# Designing a helical minibinder against a Rothia carrier domain

This site poses a problem of mixed chemistry: exposed phenylalanine and methionine side chains sit right beside aspartates and glutamates. A binder has to cover the greasy patch while leaving the acids either solvated or paired.

The target is a carrier domain-containing protein from Rothia, possibly just one domain of it: MSAFETLRPIMEKYIVEPDSLQIAFDEPTTDLFSLGMDSMGAFALLDDLAAEGAVVEFTELVENPTVEFIASRLG

The starting design is an 88-residue helical minibinder: SREERRIRKKMRRMGDFLAALFLRVERIKREGGSEEEYRRAVENLLRSIERYKRVMGKDLKKLPKPVRRELRRKIKRFIRRLLEELAA

The two are predicted to dock like this:
């Protein structure tokens, strides 16, 4: 299963608008906070990523809040 | 409901504020600020976490039990993870 396939159901919880969620994956360098993710969502995302075996710190995510970055840590 | 939407928005806004305080703590640590500056920033964050719990605990009592339980779980998860990031 590709990193994007793993991430899709995860990101649906934190980017509610379907058009924004589509942009997050179609243009994976897009800032996730600009697409509607907030800090509580970002912290919950870190937990979900840890469950998938990717340990990401909040400061790392803030420096590069993108599907591209997150996917690189899943691989 | 309007009150549920208002409380959810407040929860998100206060959560963003706590994350900003956390990032300030991390910036001081990275930049090698004084021990006093670091201690004050951590104390401010911890005090603000306690205020968040108190304020939201009050607001959540205004909501139906299922919604109240849902939001309590979200806040607890957020605070737990924030504290884990702080301790890392």

All structures and outcomes here come from computational prediction, and none from bench measurements. Mutations are always in the binder, and each variant is compared with the working design, meaning the best one up to that point.

## Helices 1 and 3 around the target's F43 and F58

F22I/E85D is predicted to diminish binding sharply. In the starting design, F22 on helix 1 rests against the target's F58, while E85 on helix 3 touches target F43 and F58 and hydrogen-bonds to the F58 backbone. The variant cannot be placed reliably. Losing an aromatic ring and shortening the acid could each loosen the hold on F58.

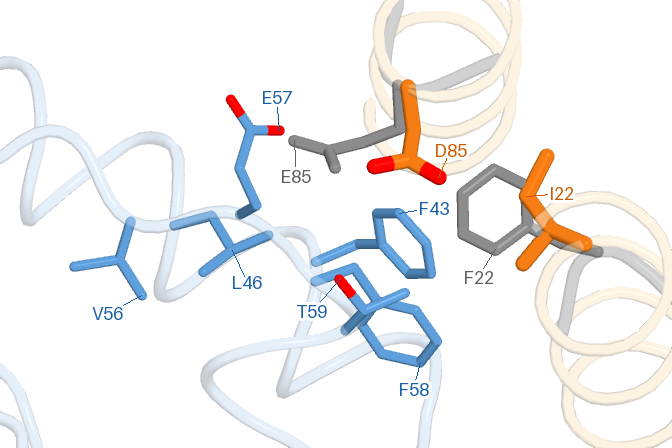
F22I and E85D near target F43, E57 and F58, with old side chains gray, new ones orange and target residues blue. In every panel, a dashed line is a polar contact in that particular model; the text goes by what most predictions agree on, which may be fewer bonds.

A19Q/F78Y is also predicted to be severely damaging. A19 on helix 1 normally meets the target's F58, and F78 on helix 3 covers target M40 and F43. No dependable complex emerges, perhaps because both mutations bring polar groups into nonpolar contacts.

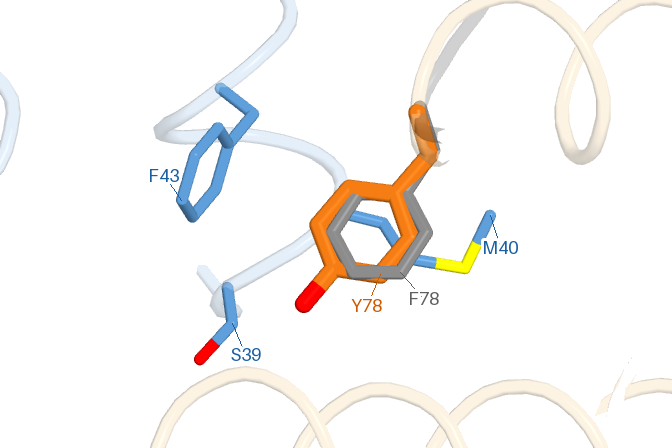
F78Y, laid onto the earlier design's pose, beside target S39, M40 and F43.

With L23M/R80K, predicted binding falls steeply. On helix 1, M23 keeps the leucine's contact with target F58 and also reaches T59. On helix 3, however, K80 fails to hold the salt bridge that R80 makes with target D47. Arginine's reach and broad guanidinium may matter here, though the methionine could share the blame.

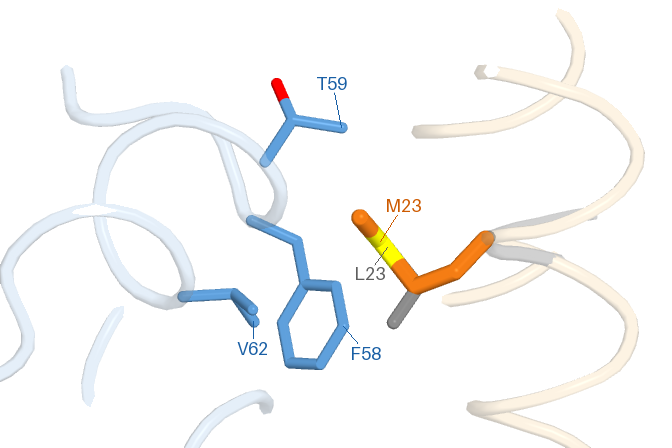
L23M beside target F58, T59 and V62.

A19M/F22R/R81S is predicted to be highly damaging. It alters A19 and F22, both against the target's F58, and removes R81, which lies along target F43 and L46 and pairs with D47. Serine can supply neither that long stem nor the charge, but with no trustworthy pose the cause stays uncertain.

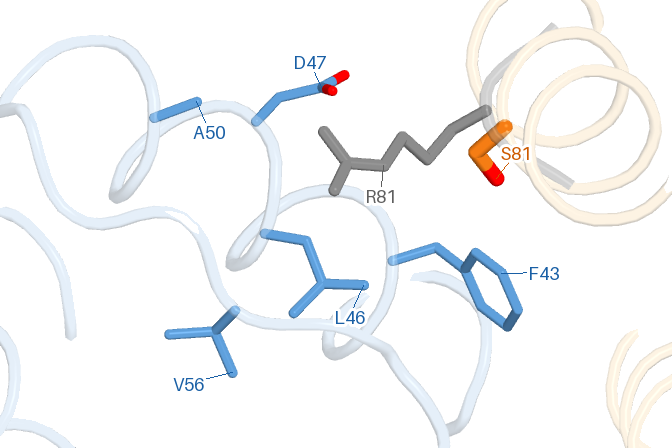
R81S, laid onto the earlier design's pose, near target F43, L46 and D47.

For A19S/E26L, the prediction is much diminished binding. S19 trades alanine's contact with target F58 for a hydrogen bond to target S39. Farther along helix 1, L26 only grazes target T59, where E26 sat snugly. The new hydrogen bond apparently cannot make up for what the pair gives away.

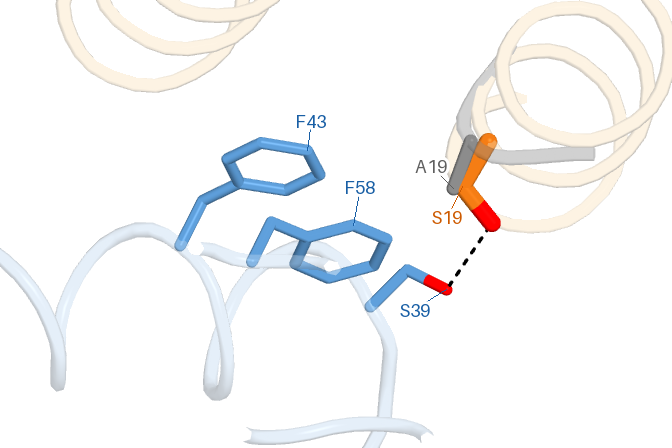
A19S among target S39, F43 and F58.

F78L/R81E is predicted to diminish binding drastically, and its placement is unreliable. Leucine offers less surface than F78 to the target's M40 and F43. Glutamate replaces the partner of target D47 with a like charge, which plausibly turns attraction into repulsion.

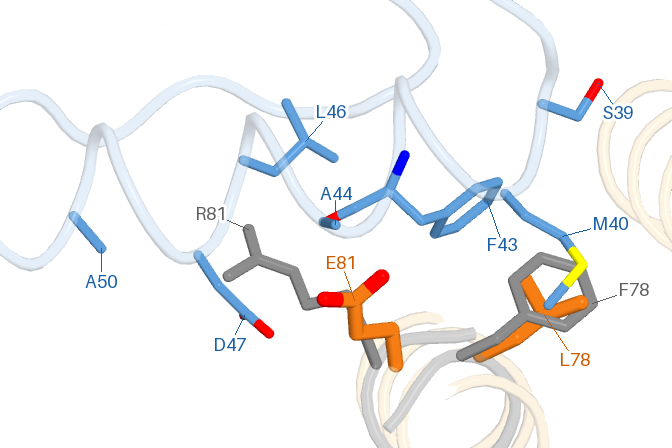
F78L and R81E, laid onto the earlier design's pose, near target M40, F43 and D47.

A19I/E26I is predicted to do heavy damage as well. The original residues touch target F58 and T59 respectively, and no convincing pose replaces those contacts. Isoleucine branches close to the backbone, so it may fit poorly where alanine sat and suits a helix less well.

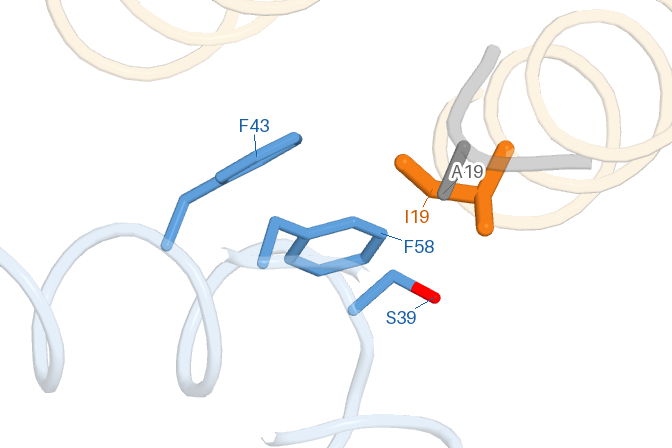
A19I near target S39, F43 and F58.

E26S/E85I is predicted to cost a great deal of binding. Serine is probably too short to reach target T59 as E26 does, and isoleucine's side chain cannot reproduce the E85 hydrogen bond to the target's F58 backbone. The complex is too uncertain to confirm either idea. None of these variants is kept.

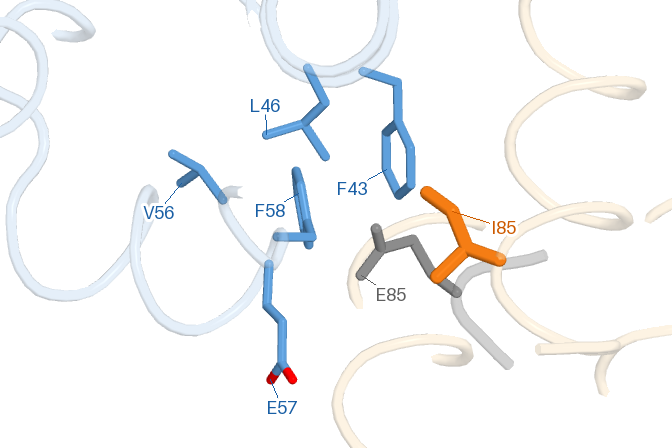
E85I near target F43, L46 and F58.

## The chain ends and the M40 side of the patch

R2E/A87E is predicted to be tolerated, with binding essentially unchanged. These positions lie near opposite ends of the binder and make no lasting target contact before or after, which probably explains why they accept acids. The starting design remains the working design.

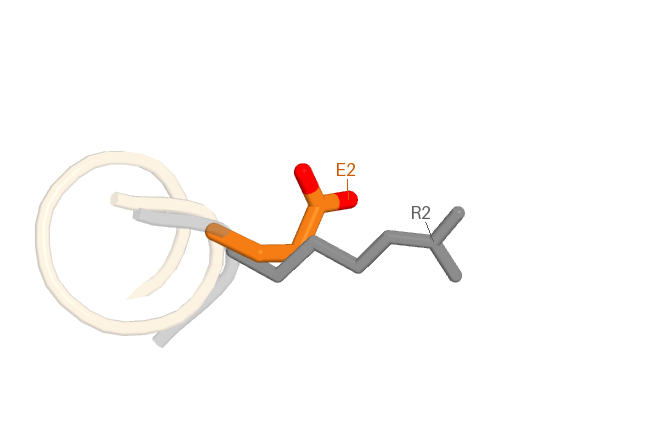
R2E, with no target residue close enough to draw.

F78Y/R81E is predicted to be very damaging. It puts a hydroxyl on the ring that covers target M40 and F43, and an acid where R81 paired with target D47. No credible pose results. Both mutations have appeared in other poor variants, but never alone, so their separate costs are unknown.

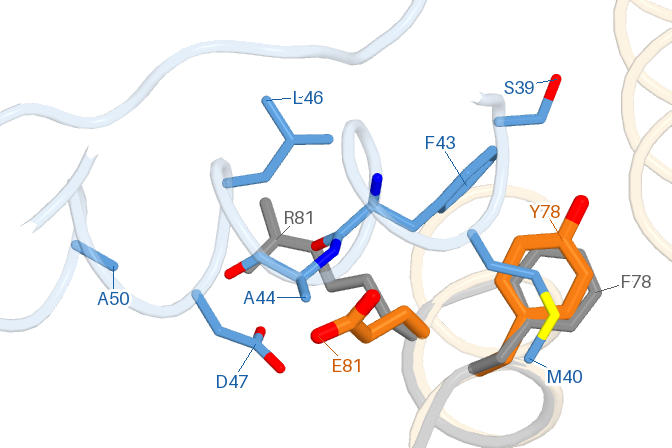
F78Y and R81E, laid onto the earlier design's pose, beside target M40, F43 and D47.

M11N/R77Y/E85L is predicted to diminish binding greatly. On helix 1, N11 only brushes target M40, which the methionine lay against. On helix 3, Y77 still touches target A44 and hydrogen-bonds to D47, but loses the arginine's salt bridges to D47 and D48 and its bond to the A44 backbone. L85 keeps target F43 but lets go of F58.

The binder's R80 also loses target D47, and R81 loses target L46, suggesting that the disturbance spreads along helix 3.

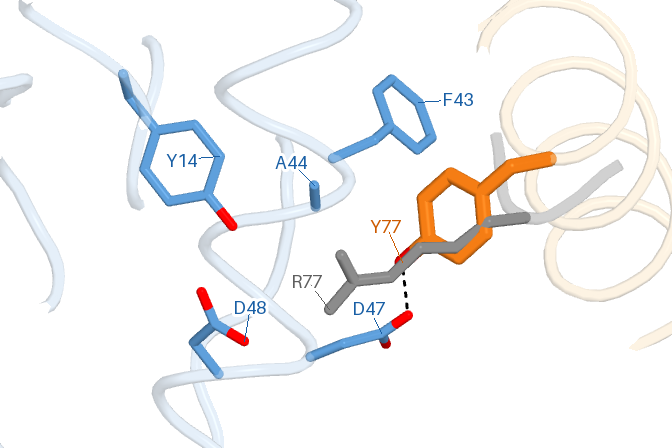
R77Y near target Y14, A44, D47 and D48.

The prediction for M11F/A19Y is again severely damaging. Rigid rings replace the flexible M11 against target M40 and the tiny A19 against target F58. Crowding is a reasonable guess, although the variant yields no reliable structure to check.

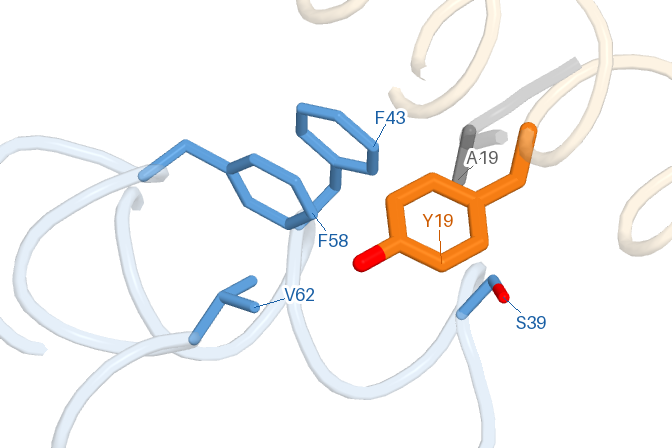
A19Y among target S39, F43, F58 and V62.

## Helix 2 and the rim of the interface

M14K/K58E is predicted to boost binding, and it becomes the working design. Neither binder position, 14 on helix 1 or 58 on helix 2, holds a steady target contact before or after. The contacts do not explain this gain, though an effect on the binder's own fold is possible.

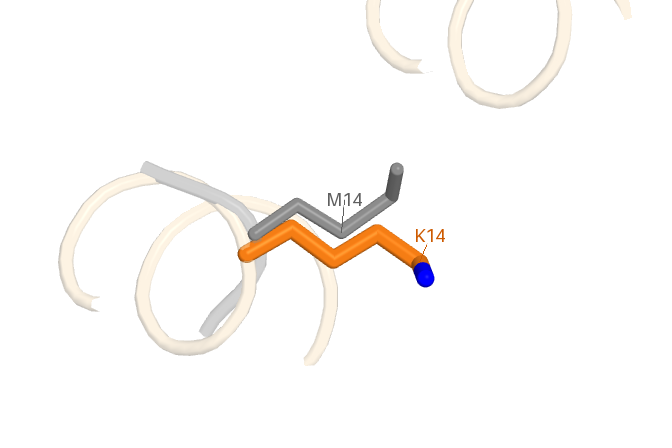
M14K, with no target residue within drawing range.

Added to that design, Y52F/V55E/A88R is predicted to be advantageous and is carried forward. On helix 2, F52 gives up the tyrosine's faint touch on target M40, and position 55 stays clear of the target. At the C-terminus, R88 lies against target E57 and forms a salt bridge where alanine had no steady contact.

Elsewhere, the binder's R12 gains a hydrogen bond to the target's G36 backbone, and E85 reaches target L46. The new ion pair is an appealing explanation, but no variant isolates it.

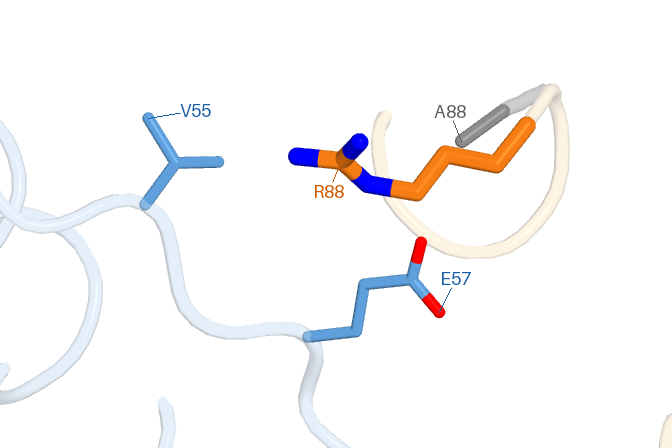
A88R beside target V55 and E57.

## Helix 3 and its neighbors on helix 1

K74L/F78E is predicted to diminish binding enormously. K74 only skims target M40, whereas F78 sits firmly on M40 and F43. The variant has no dependable pose, and the likelier culprit is a carboxylate facing a greasy patch that cannot repay its loss of water.

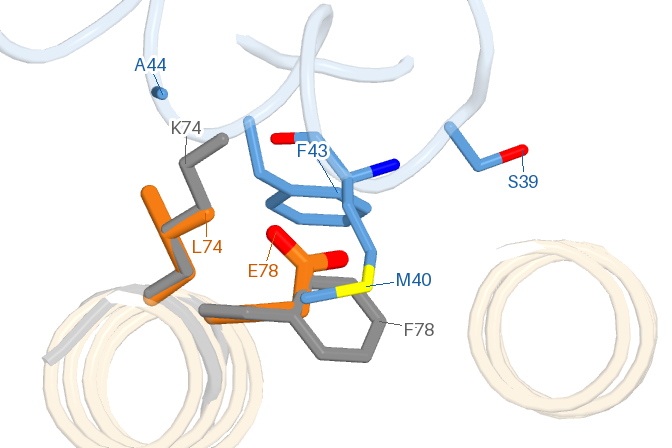
K74L and F78E, laid onto the earlier design's pose, near target M40, F43 and A44.

R30G/F78W is predicted to be deeply damaging. Glycine removes a salt bridge between R30 on helix 1 and target E63, and tends to destabilize helices. Tryptophan may be too large for the space F78 fills beside target M40 and F43. The pose is too uncertain to separate these effects.

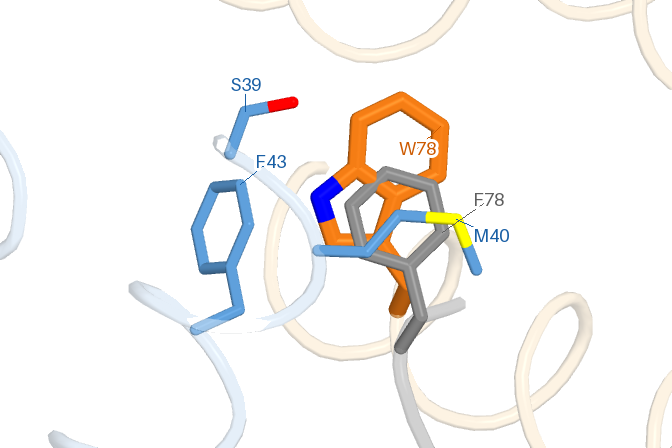
F78W beside target S39, M40 and F43.

F78M/L82M is predicted to diminish binding. M78 still covers target M40 and F43, and M82 keeps the leucine's contact with F43. Around them, I75 reaches target M40 and E84 moves away from target D47, but E85 leaves target F43 and L46 and closes on the like-charged E57. Flexible methionines may preserve the greasy contact while positioning helix 3 less well.

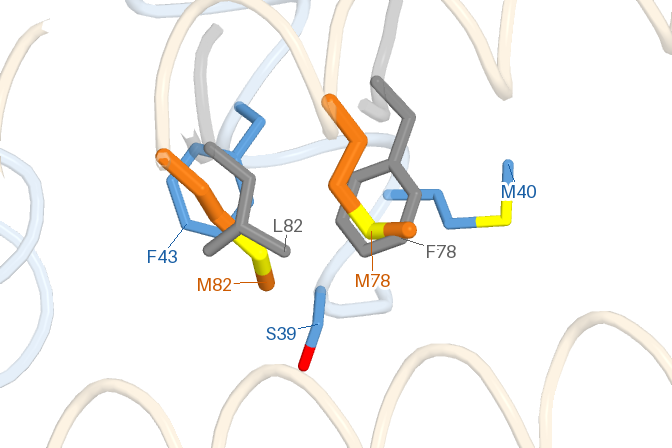
F78M and L82M near target S39, M40 and F43.

M11L/G15W/F78V is likewise predicted to be damaging. L11 retains target M40. On helix 1, W15 spreads over target S39, M40 and F43, where glycine made only glancing contact, and V78 touches M40, F43 and A44.

R81 gains a hydrogen bond to the target's L46 backbone, but R12 and D16 lose theirs to the G36 and S39 backbones, and E85 leaves target F43. The tryptophan may nudge helix 1 out of position, so added contact need not mean a better fit. The working design stays as it is.

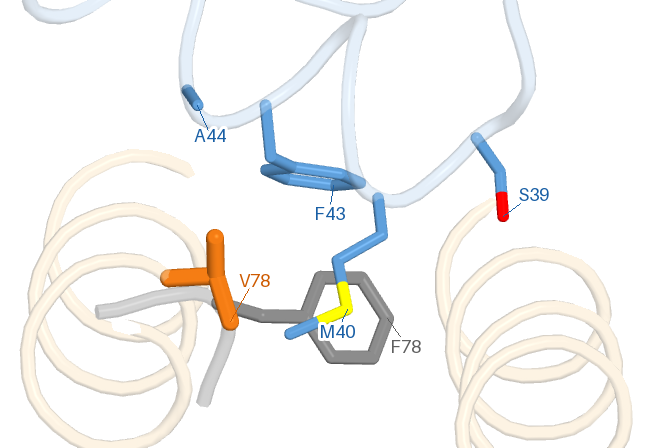
F78V near target M40, F43 and A44.

F17E/E84L is predicted to boost binding and is kept. Position 17 on helix 1 has no steady target contact in either form. On helix 3, E84 sat close to the target's D47, and leucine removes that like-charge pairing without making a lasting contact itself. Relief of repulsion is plausible, though F17E may contribute. The gain comes despite R77 losing its close packing against D47, while keeping the salt bridge.

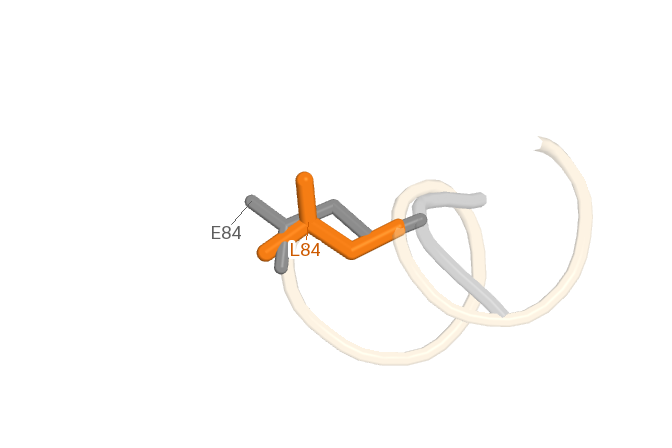
E84L, with no target residue near enough to show.

## The complete interface

The best design overall carries M14K/F17E/Y52F/V55E/K58E/E84L/A88R. It is predicted to bind far better than the start, with a confidently modelled interface.

Its sequence is: SREERRIRKKMRRKGDELAALFLRVERIKREGGSEEEYRRAVENLLRSIERFKREMGEDLKKLPKPVRRELRRKIKRFIRRLLLELAR

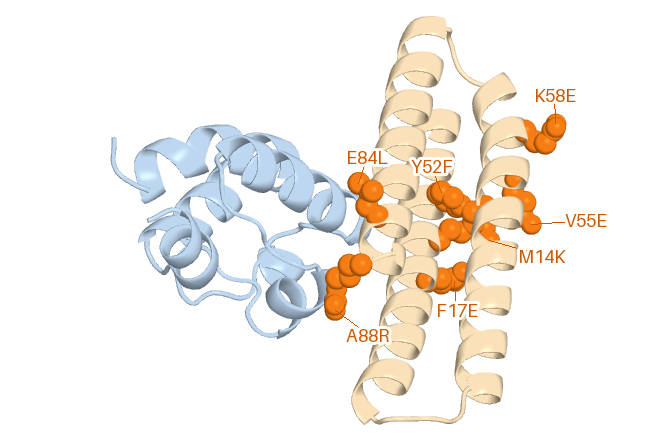
The final complex, with the target pale blue, the binder pale orange and side chains that differ from the start as orange spheres.

## What this target wants from a binder

The predictions favor a closely fitted nonpolar center. The binder's M11, F78 and L82 cover target M40 and F43, while A19, F22 and L23 gather around target F58. Every variant that changes A19 or F78 fares worse, although always alongside other mutations, so alanine and phenylalanine are the best-supported choices.

Around that center, the predictions favor arginines facing the target's acids: R12 at D38, R77 at D47 and D48, R80 and R81 at D47, and R88 at E57. Binder acids suit places with a neutral partner, with D16 hydrogen-bonding to target S39, E26 resting on T59 and E85 bonding to the F58 backbone.

The predictions argue against bulky or polar replacements in the center, acids beside target D47, and trading away the arginines of helix 3. The modelled gains come from keeping the central residues intact and changing the rim and positions away from the target.